Minibinder substitutions against a GIY-YIG domain-containing protein

The target was a GIY-YIG domain-containing protein, and the sequence used may represent a single domain of it. The binding site spanned several strands, the adjoining loops and the start of a helix.

Target sequence: MKGVYILRIFLDRDKRIRIGSLDTIDFKKGLYAYVGSAMGGLEQRIGRHLRKNKKMHWHIDYLLGKAEIIKVLVRETNSKSEECTAAAELKKSGGAPVYGFGCSDCKCKSHLFYFKSLSMMKIDNYRLLKL

Starting minibinder, 73 residues: SKKERAAAFKKEYGKLLRKEARAYMRENGMEVDEKLIDRVIDAIANYFADPGTDLDPEDNAEVQVEYYVRKLQ

In silico complex, binder last:
Amino acid sequence: MKGVYILRIFLDRDKRIRIGSLDTIDFKKGLYAYVGSAMGGLEQRIGRHLRKNKKMHWHIDYLLGKAEIIKVLVRETNSKSEECTAAAELKKSGGAPVYGFGCSDCKCKSHLFYFKSLSMMKIDNYRLLKL
Amino acid sequence: SKKERAAAFKKEYGKLLRKEARAYMRENGMEVDEKLIDRVIDAIANYFADPGTDLDPEDNAEVQVEYYVRKLQ
């Protein structure tokens, strides 16, 4: 199953976290939404994100060392471009971008967004993935 | 003080949070544990009592409850 996914992430206190090549970023406590794609398989990619003990490879790996995934949303698609479409929708919904996060291979400003409230994190055409 | 802010928070939001915690436990097949809920409400109150926290407790209740129930059980 190929597609795009959104990780809803909770950080329980303000933390300074080194995010690979982005160096140290000051993260406010609260809610984050991360957008990724898994053209090789949604279940395998998401399973990897849920594991705590793994080699740090992506920006998101560093954040997930300090924060918890609360929910996973998925959309089945063969189009990798839907990843940037989802990022744009989250920004339009009021997400504050963490600039440069998760977007080294695309023209999006970010694939990670901070939200002050859960109600702002709504996105159309995604379903809750039962874990 | 943080302690005073946490107490004020519980006075204002405690009933909402207890309702949310009971609902979460029932939806997830857990026995409702009021002592655990007391600890969850304390943790949430401390989260919102930090100086400079500019978040809406009602809008964040569902995530807070889920996180702290999982963390503290």

On the target, Phe10, Leu31, Ile70 and Leu118 formed a hydrophobic patch, bordered by charged residues including Asp12, Lys29, Lys71 and Lys116. The binder met this surface with its second and third helices and the loop between them. Every structure and change in binding described here was computed, and none was measured. Each variant was compared with its parent, the best design at that point.

The first variant combined Tyr47 to Thr with Asp50 to Tyr. Binder Tyr47, in the second helix, lay against target Phe10, Asp12 and Lys29, with backbone hydrogen bonds involving Lys29 and Gly30, while Asp50 in the loop formed a salt bridge with Lys29. Seemingly, this variant's predicted affinity was far lower than the parent's. It could not be placed reliably on the target, so its contacts were unknown. Removing both an aromatic ring and a charge pair may have undermined the hold around target Lys29.

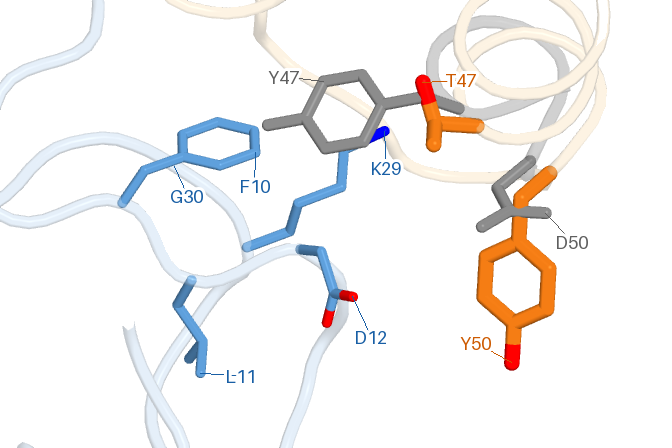
Tyr47 to Thr and Asp50 to Tyr near target Phe10, Asp12 and Lys29, with old side chains gray, new ones orange and target residues blue. Only one of the repeated predictions is pictured each time, with dashes for its possible hydrogen bonds; the text follows the consensus of the predictions, so the two can differ.

Tyr47 to Phe was then paired with Asp54 to Glu. The first removed the hydroxyl from the ring beside target Phe10, and the second lengthened a loop residue that formed a salt bridge with target Lys116. Relative to the parent, this variant probably bound better in the prediction. Phe47 kept the packing and the backbone bond to Lys29 but lost the bond to Gly30, and Glu54 kept the salt bridge. The hydroxyl appeared dispensable, though the gain could not be assigned to either substitution. Both were carried forward.

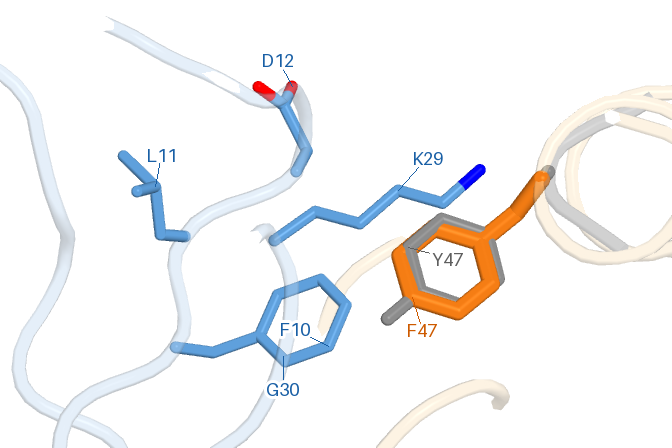
Tyr47 to Phe beside target Phe10, Asp12, Lys29 and Gly30.

Phe47 to Tyr was tried with Tyr68 to Asn. Phe47 rested on target Phe10, Asp12 and Lys29, whereas Tyr68, in the third helix, only grazed Asp12. From what the model said, the pair likely diminished binding. Tyr47 regained its bond to target Gly30, Asn68 made no lasting contact, and binder Val63 shifted from target Leu118 to Ile70. The restored hydrogen bond was apparently not enough to help, although either substitution could have caused the loss.

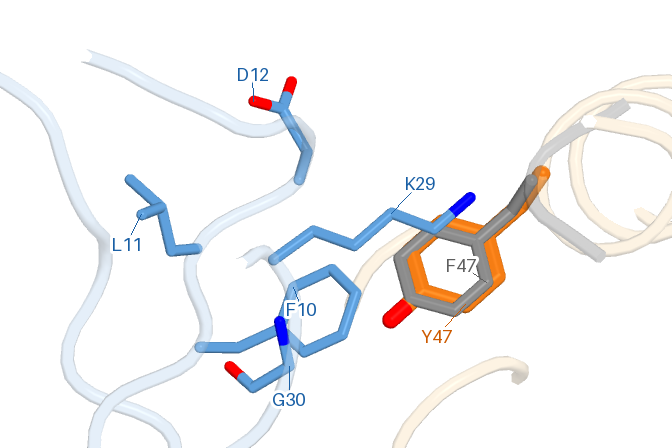
Phe47 to Tyr beside target Phe10, Asp12, Lys29 and Gly30.

Glu66 to Ala shortened a third-helix side chain that lay against target Ile70 and paired with target Lys71. Within the binder, this change decreased the predicted affinity. Ala66 had no steady contact, and binder Glu62 took up a salt bridge with that lysine. The replacement bridge presumably could not make up for a glutamate that supplied both packing and charge.

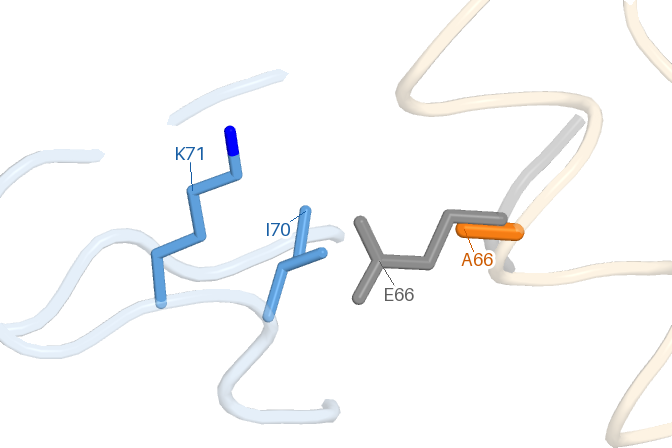
Glu66 to Ala with target Ile70 and Lys71.

The binder was next altered by Asp50 to Glu, lengthening the loop residue that paired with target Lys29. Its modelled grip stayed about as it was, and the parent was retained. Glu50 only brushed Lys29, which suggested that this salt bridge contributed little, as is common for charge pairs exposed to water.

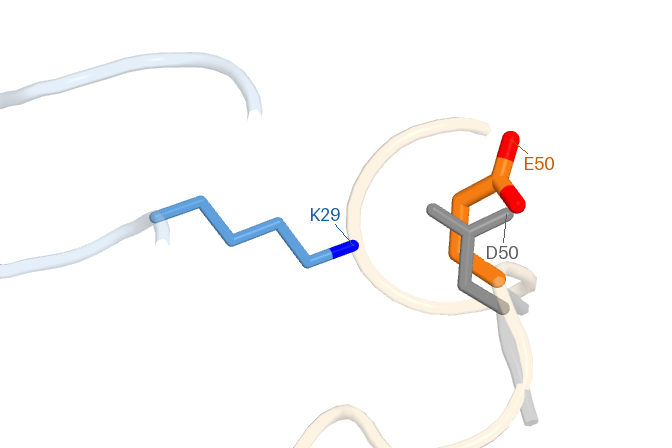
Asp50 to Glu with target Lys29.

Asp50 to Ser was combined with Val63 to Ile. Asp50 paired with target Lys29, and Val63, in the third helix, sat among target Phe10, Leu31 and Leu118. The combination was predicted to disfavor complex formation. Ser50 hydrogen-bonded to Lys29, while Ile63 kept Leu31 and Leu118 but exchanged Phe10 for Ile70. Binder Glu54 and Tyr68 gained packing against target Lys116 and Phe10, respectively. The larger isoleucine may have fitted the patch less well, but the lost charge at position 50 could also have mattered.

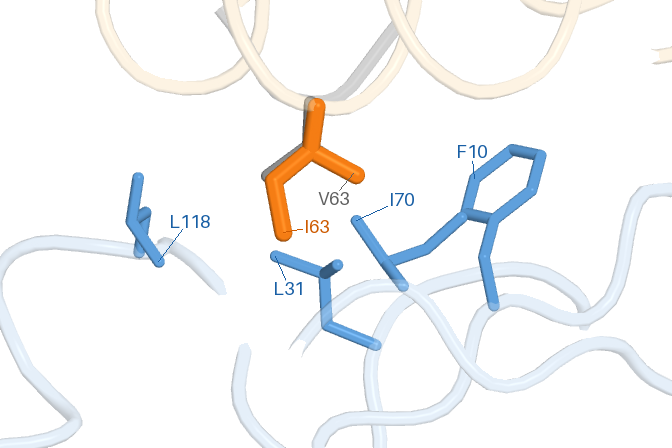
Val63 to Ile among target Phe10, Leu31, Ile70 and Leu118.

Tyr68 to Thr replaced the third-helix ring that made glancing contact with target Asp12. The variant's computed affinity was seemingly lower than the parent's. Thr68 made no persistent contact, and so small a difference did not explain the result. The ring may have supported the binder's own structure, or threonine may have suited the helix poorly.

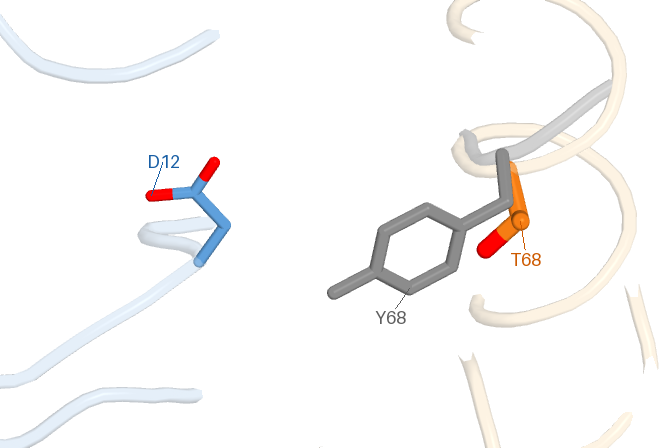
Tyr68 to Thr near target Asp12.

Asp59 to Thr and Tyr67 to Val changed the third helix at separate points. Asp59 hydrogen-bonded to target Ser117 and Ser119 and to the backbone of Leu118 and Ser119. Tyr67 covered target Phe10, Asp12, Glu68 and Ile70 and hydrogen-bonded to Asp12. Relative to the parent, the variant was expected to bind worse. Thr59 scarcely reached Ser117, and Val67 kept only Phe10 and Ile70. Binder Val63 lost Phe10 and Leu118, although binder Tyr68 reached Phe10 and binder Lys71 paired with target Glu68. Either the lost hydrogen bonds or the reduced cover of the patch could have been responsible.

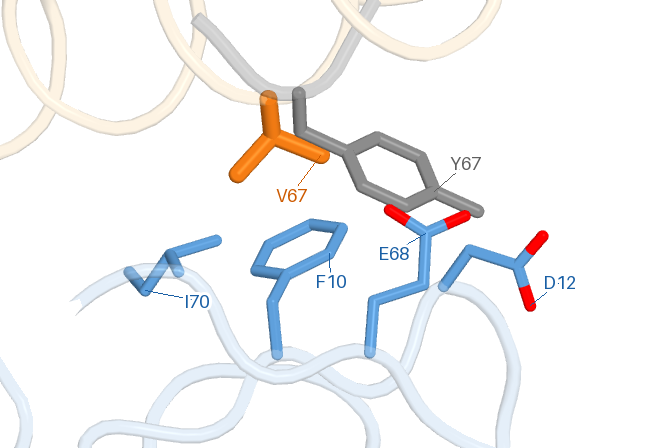
Tyr67 to Val with target Phe10, Asp12, Glu68 and Ile70.

Asn60 to Tyr put a ring in place of a third-helix residue that hydrogen-bonded to the backbone of target Lys116. According to the model, it likely had little effect on binding, and it was not kept. Tyr60 lay against target Phe10, Gly30 and Leu31 and bonded to the backbone of Phe115, while binder Asp59 gained packing against Leu118. The new contacts may have been offset by the cost of accommodating a bulky ring.

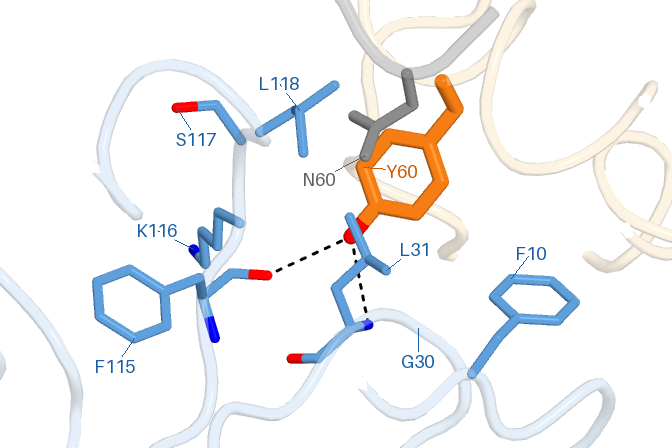
Asn60 to Tyr with target Phe10, Gly30, Leu31, Phe115 and Lys116.

Leu55 to Lys came with Glu62 to Tyr. Leu55, in the loop, leaned on target Lys116, and Glu62, in the third helix, lightly touched target Leu118. Together the changes greatly decreased the binder's predicted affinity. Neither new side chain held a contact. Binder Val63 moved from target Phe10 to Ile70, Tyr68 reached Phe10, and Asn60 bonded to the backbone of Leu118. Repulsion between binder Lys55 and target Lys116 was a plausible cause, though it could not be separated from the change at position 62.

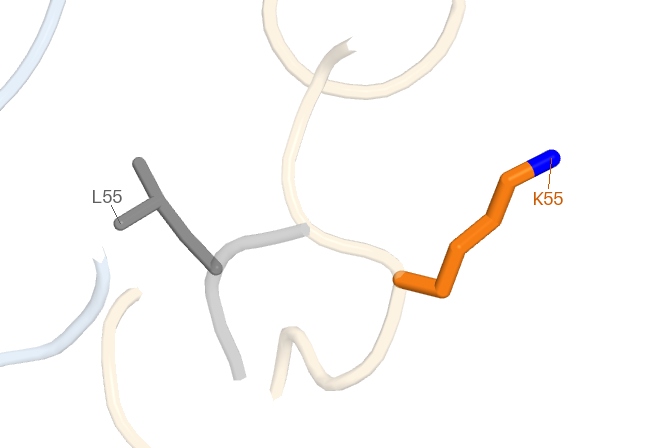
Leu55 to Lys, with the old binder laid onto the new pose and no target residue near enough to draw.

The binder was then altered by Ala23 to Glu, at a first-helix position with no steady target contact. Its predicted grip was essentially unchanged, and the parent stayed. Glu23 also made no lasting contact, although binder Glu54 gained packing against target Lys116. The position probably lay too far from the interface to matter.

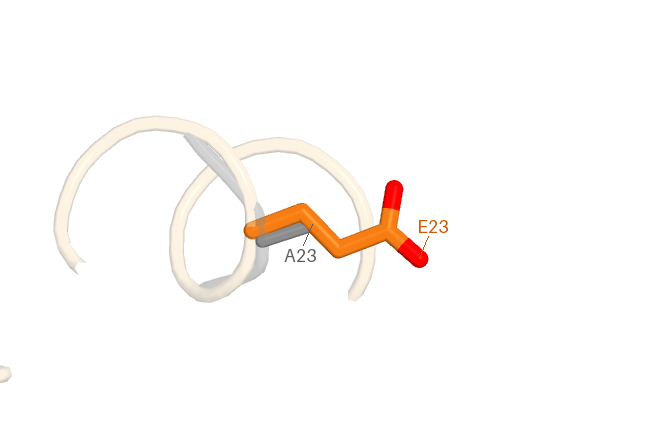
Ala23 to Glu, with no target residue near enough to draw.

Asn60 to Asp swapped the amide that bonded to the backbone of target Lys116 for a carboxylate of similar size. In the computation, this likely disfavored complex formation. Asp60 lay against target Ser117 and bonded to the backbone of Leu118, while binder Asp59 lost its packing against Ser117. The adjacent acids may have repelled each other and competed for the same stretch of target.

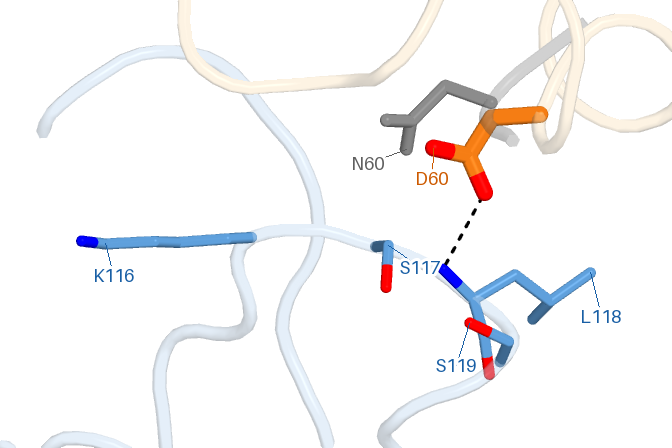
Asn60 to Asp with target Lys116, Ser117, Leu118 and Ser119.

Val63 to Arg changed the residue seated among target Phe10, Leu31 and Leu118. The variant's predicted affinity appeared far lower than the parent's. No dependable bound arrangement emerged, so there were no contacts to inspect. A long, charged side chain was probably hard to bury in the middle of the hydrophobic patch.

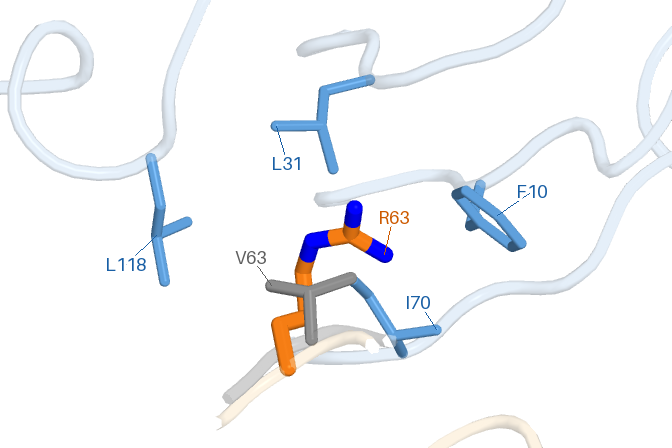
Val63 to Arg with target Phe10, Leu31, Ile70 and Leu118.

Asn60 to Thr placed a small, branched side chain at the position that bonded to the backbone of target Lys116. Relative to the parent, it was predicted to bind better, and it was carried forward. Thr60 itself only grazed target Leu31, but binder Asp59, Val63 and Tyr68 gained packing against target Leu118, Ile70 and Phe10, respectively. A compact, neutral residue may have let the helix settle onto the patch without tyrosine's bulk or aspartate's charge.

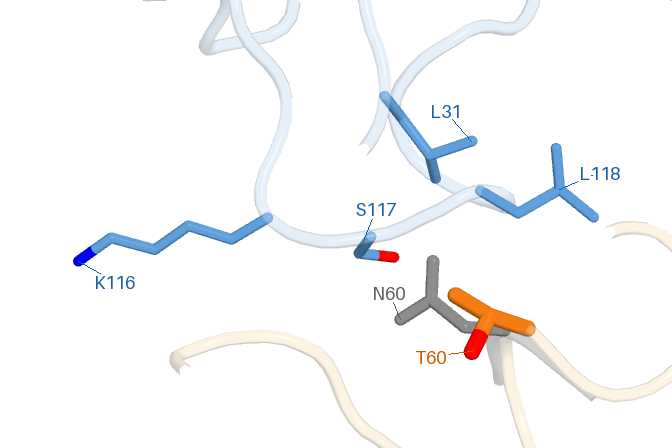
Asn60 to Thr with target Leu31, Lys116, Ser117 and Leu118.

Phe47 to Tyr and Tyr67 to Val were made together in this new parent. Both rings touched target Phe10 and Asp12, with Phe47 also reaching Lys29 and Tyr67 reaching Glu68 and Ile70. The model indicated that the pair likely diminished binding. Tyr47 added no contact, and Val67 kept only Phe10. Binder Asp59 lost contacts with target Ser117 and Leu118, while binder Glu54, Thr60 and Lys71 gained contacts with target Tyr114, Leu118 and Glu68, respectively. Both variants containing Val67 had fared worse, which suggested a need for the larger ring, although neither isolated it.

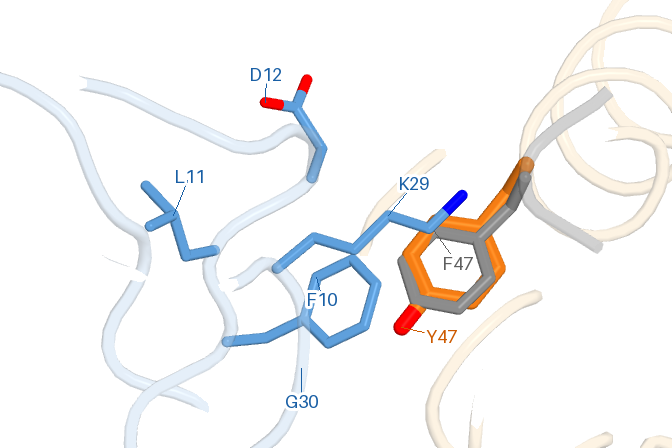
Phe47 to Tyr near target Phe10, Asp12, Lys29 and Gly30.

Leu55 to Gln introduced a neutral amide at the loop position that leaned on target Lys116. This change increased the binder's predicted affinity and was kept. Gln55 lay against target Gly30 and hydrogen-bonded to Tyr114 and to the backbone of Leu31 and Phe115. Binder Asp56 gained a backbone-to-backbone bond with target Lys116, and Asp59 gained packing and a hydrogen bond with Ser119. Because glutamine can both donate and accept hydrogen bonds, it probably anchored the loop to polar groups that leucine could not satisfy.

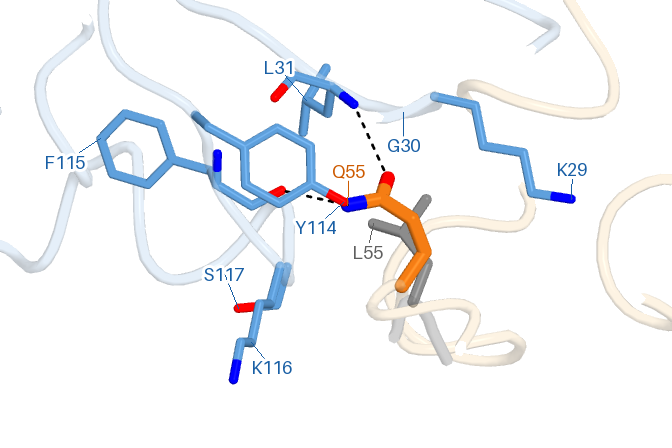
Leu55 to Gln with target Gly30, Leu31, Tyr114, Phe115 and Lys116.

The best design overall carried Tyr47 to Phe, Asp54 to Glu, Leu55 to Gln and Asn60 to Thr. It was predicted to bind far better than the starting design, and its interface was modelled with confidence.

Final sequence: SKKERAAAFKKEYGKLLRKEARAYMRENGMEVDEKLIDRVIDAIANFFADPGTEQDPEDTAEVQVEYYVRKLQ

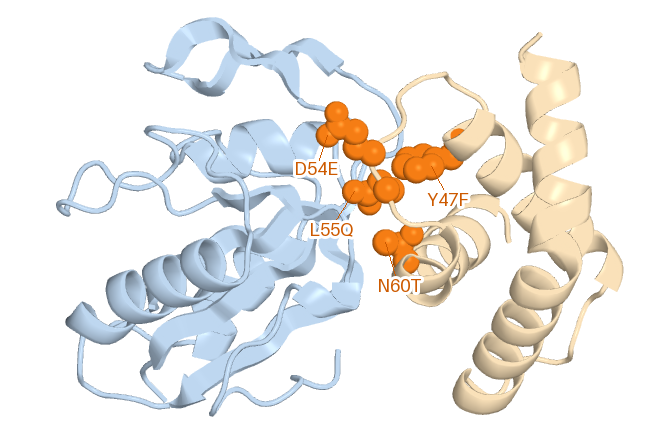
The final complex, with the target pale blue, the binder pale orange and the side chains that differ from the start shown as orange spheres.

The predictions favored a binder that covered the target's hydrophobic patch with a small nonpolar residue, Val63, surrounded by the aromatic rings of Phe47, Tyr67 and Tyr68, although the evidence for positions 47 and 67 came only from paired substitutions. Compact, neutral threonine did best at position 60. Beside the patch, they favored hydrogen bonds to the target's backbone, from Gln55 to Leu31 and Phe115 and, less certainly, from Asp59 to Leu118 and Ser119. Acidic residues faced the target's lysines, with Glu66 at Lys71 worth keeping, Glu54 ending up paired with Lys28, and position 50 near Lys29 accepting either aspartate or glutamate.

The predictions disfavored arginine at binder position 63, aspartate at 60, and trimming the side chains at 66 or 68. Paired substitutions also argued against removing the rings at 47 or 67 and against placing a lysine at 55, next to target Lys116.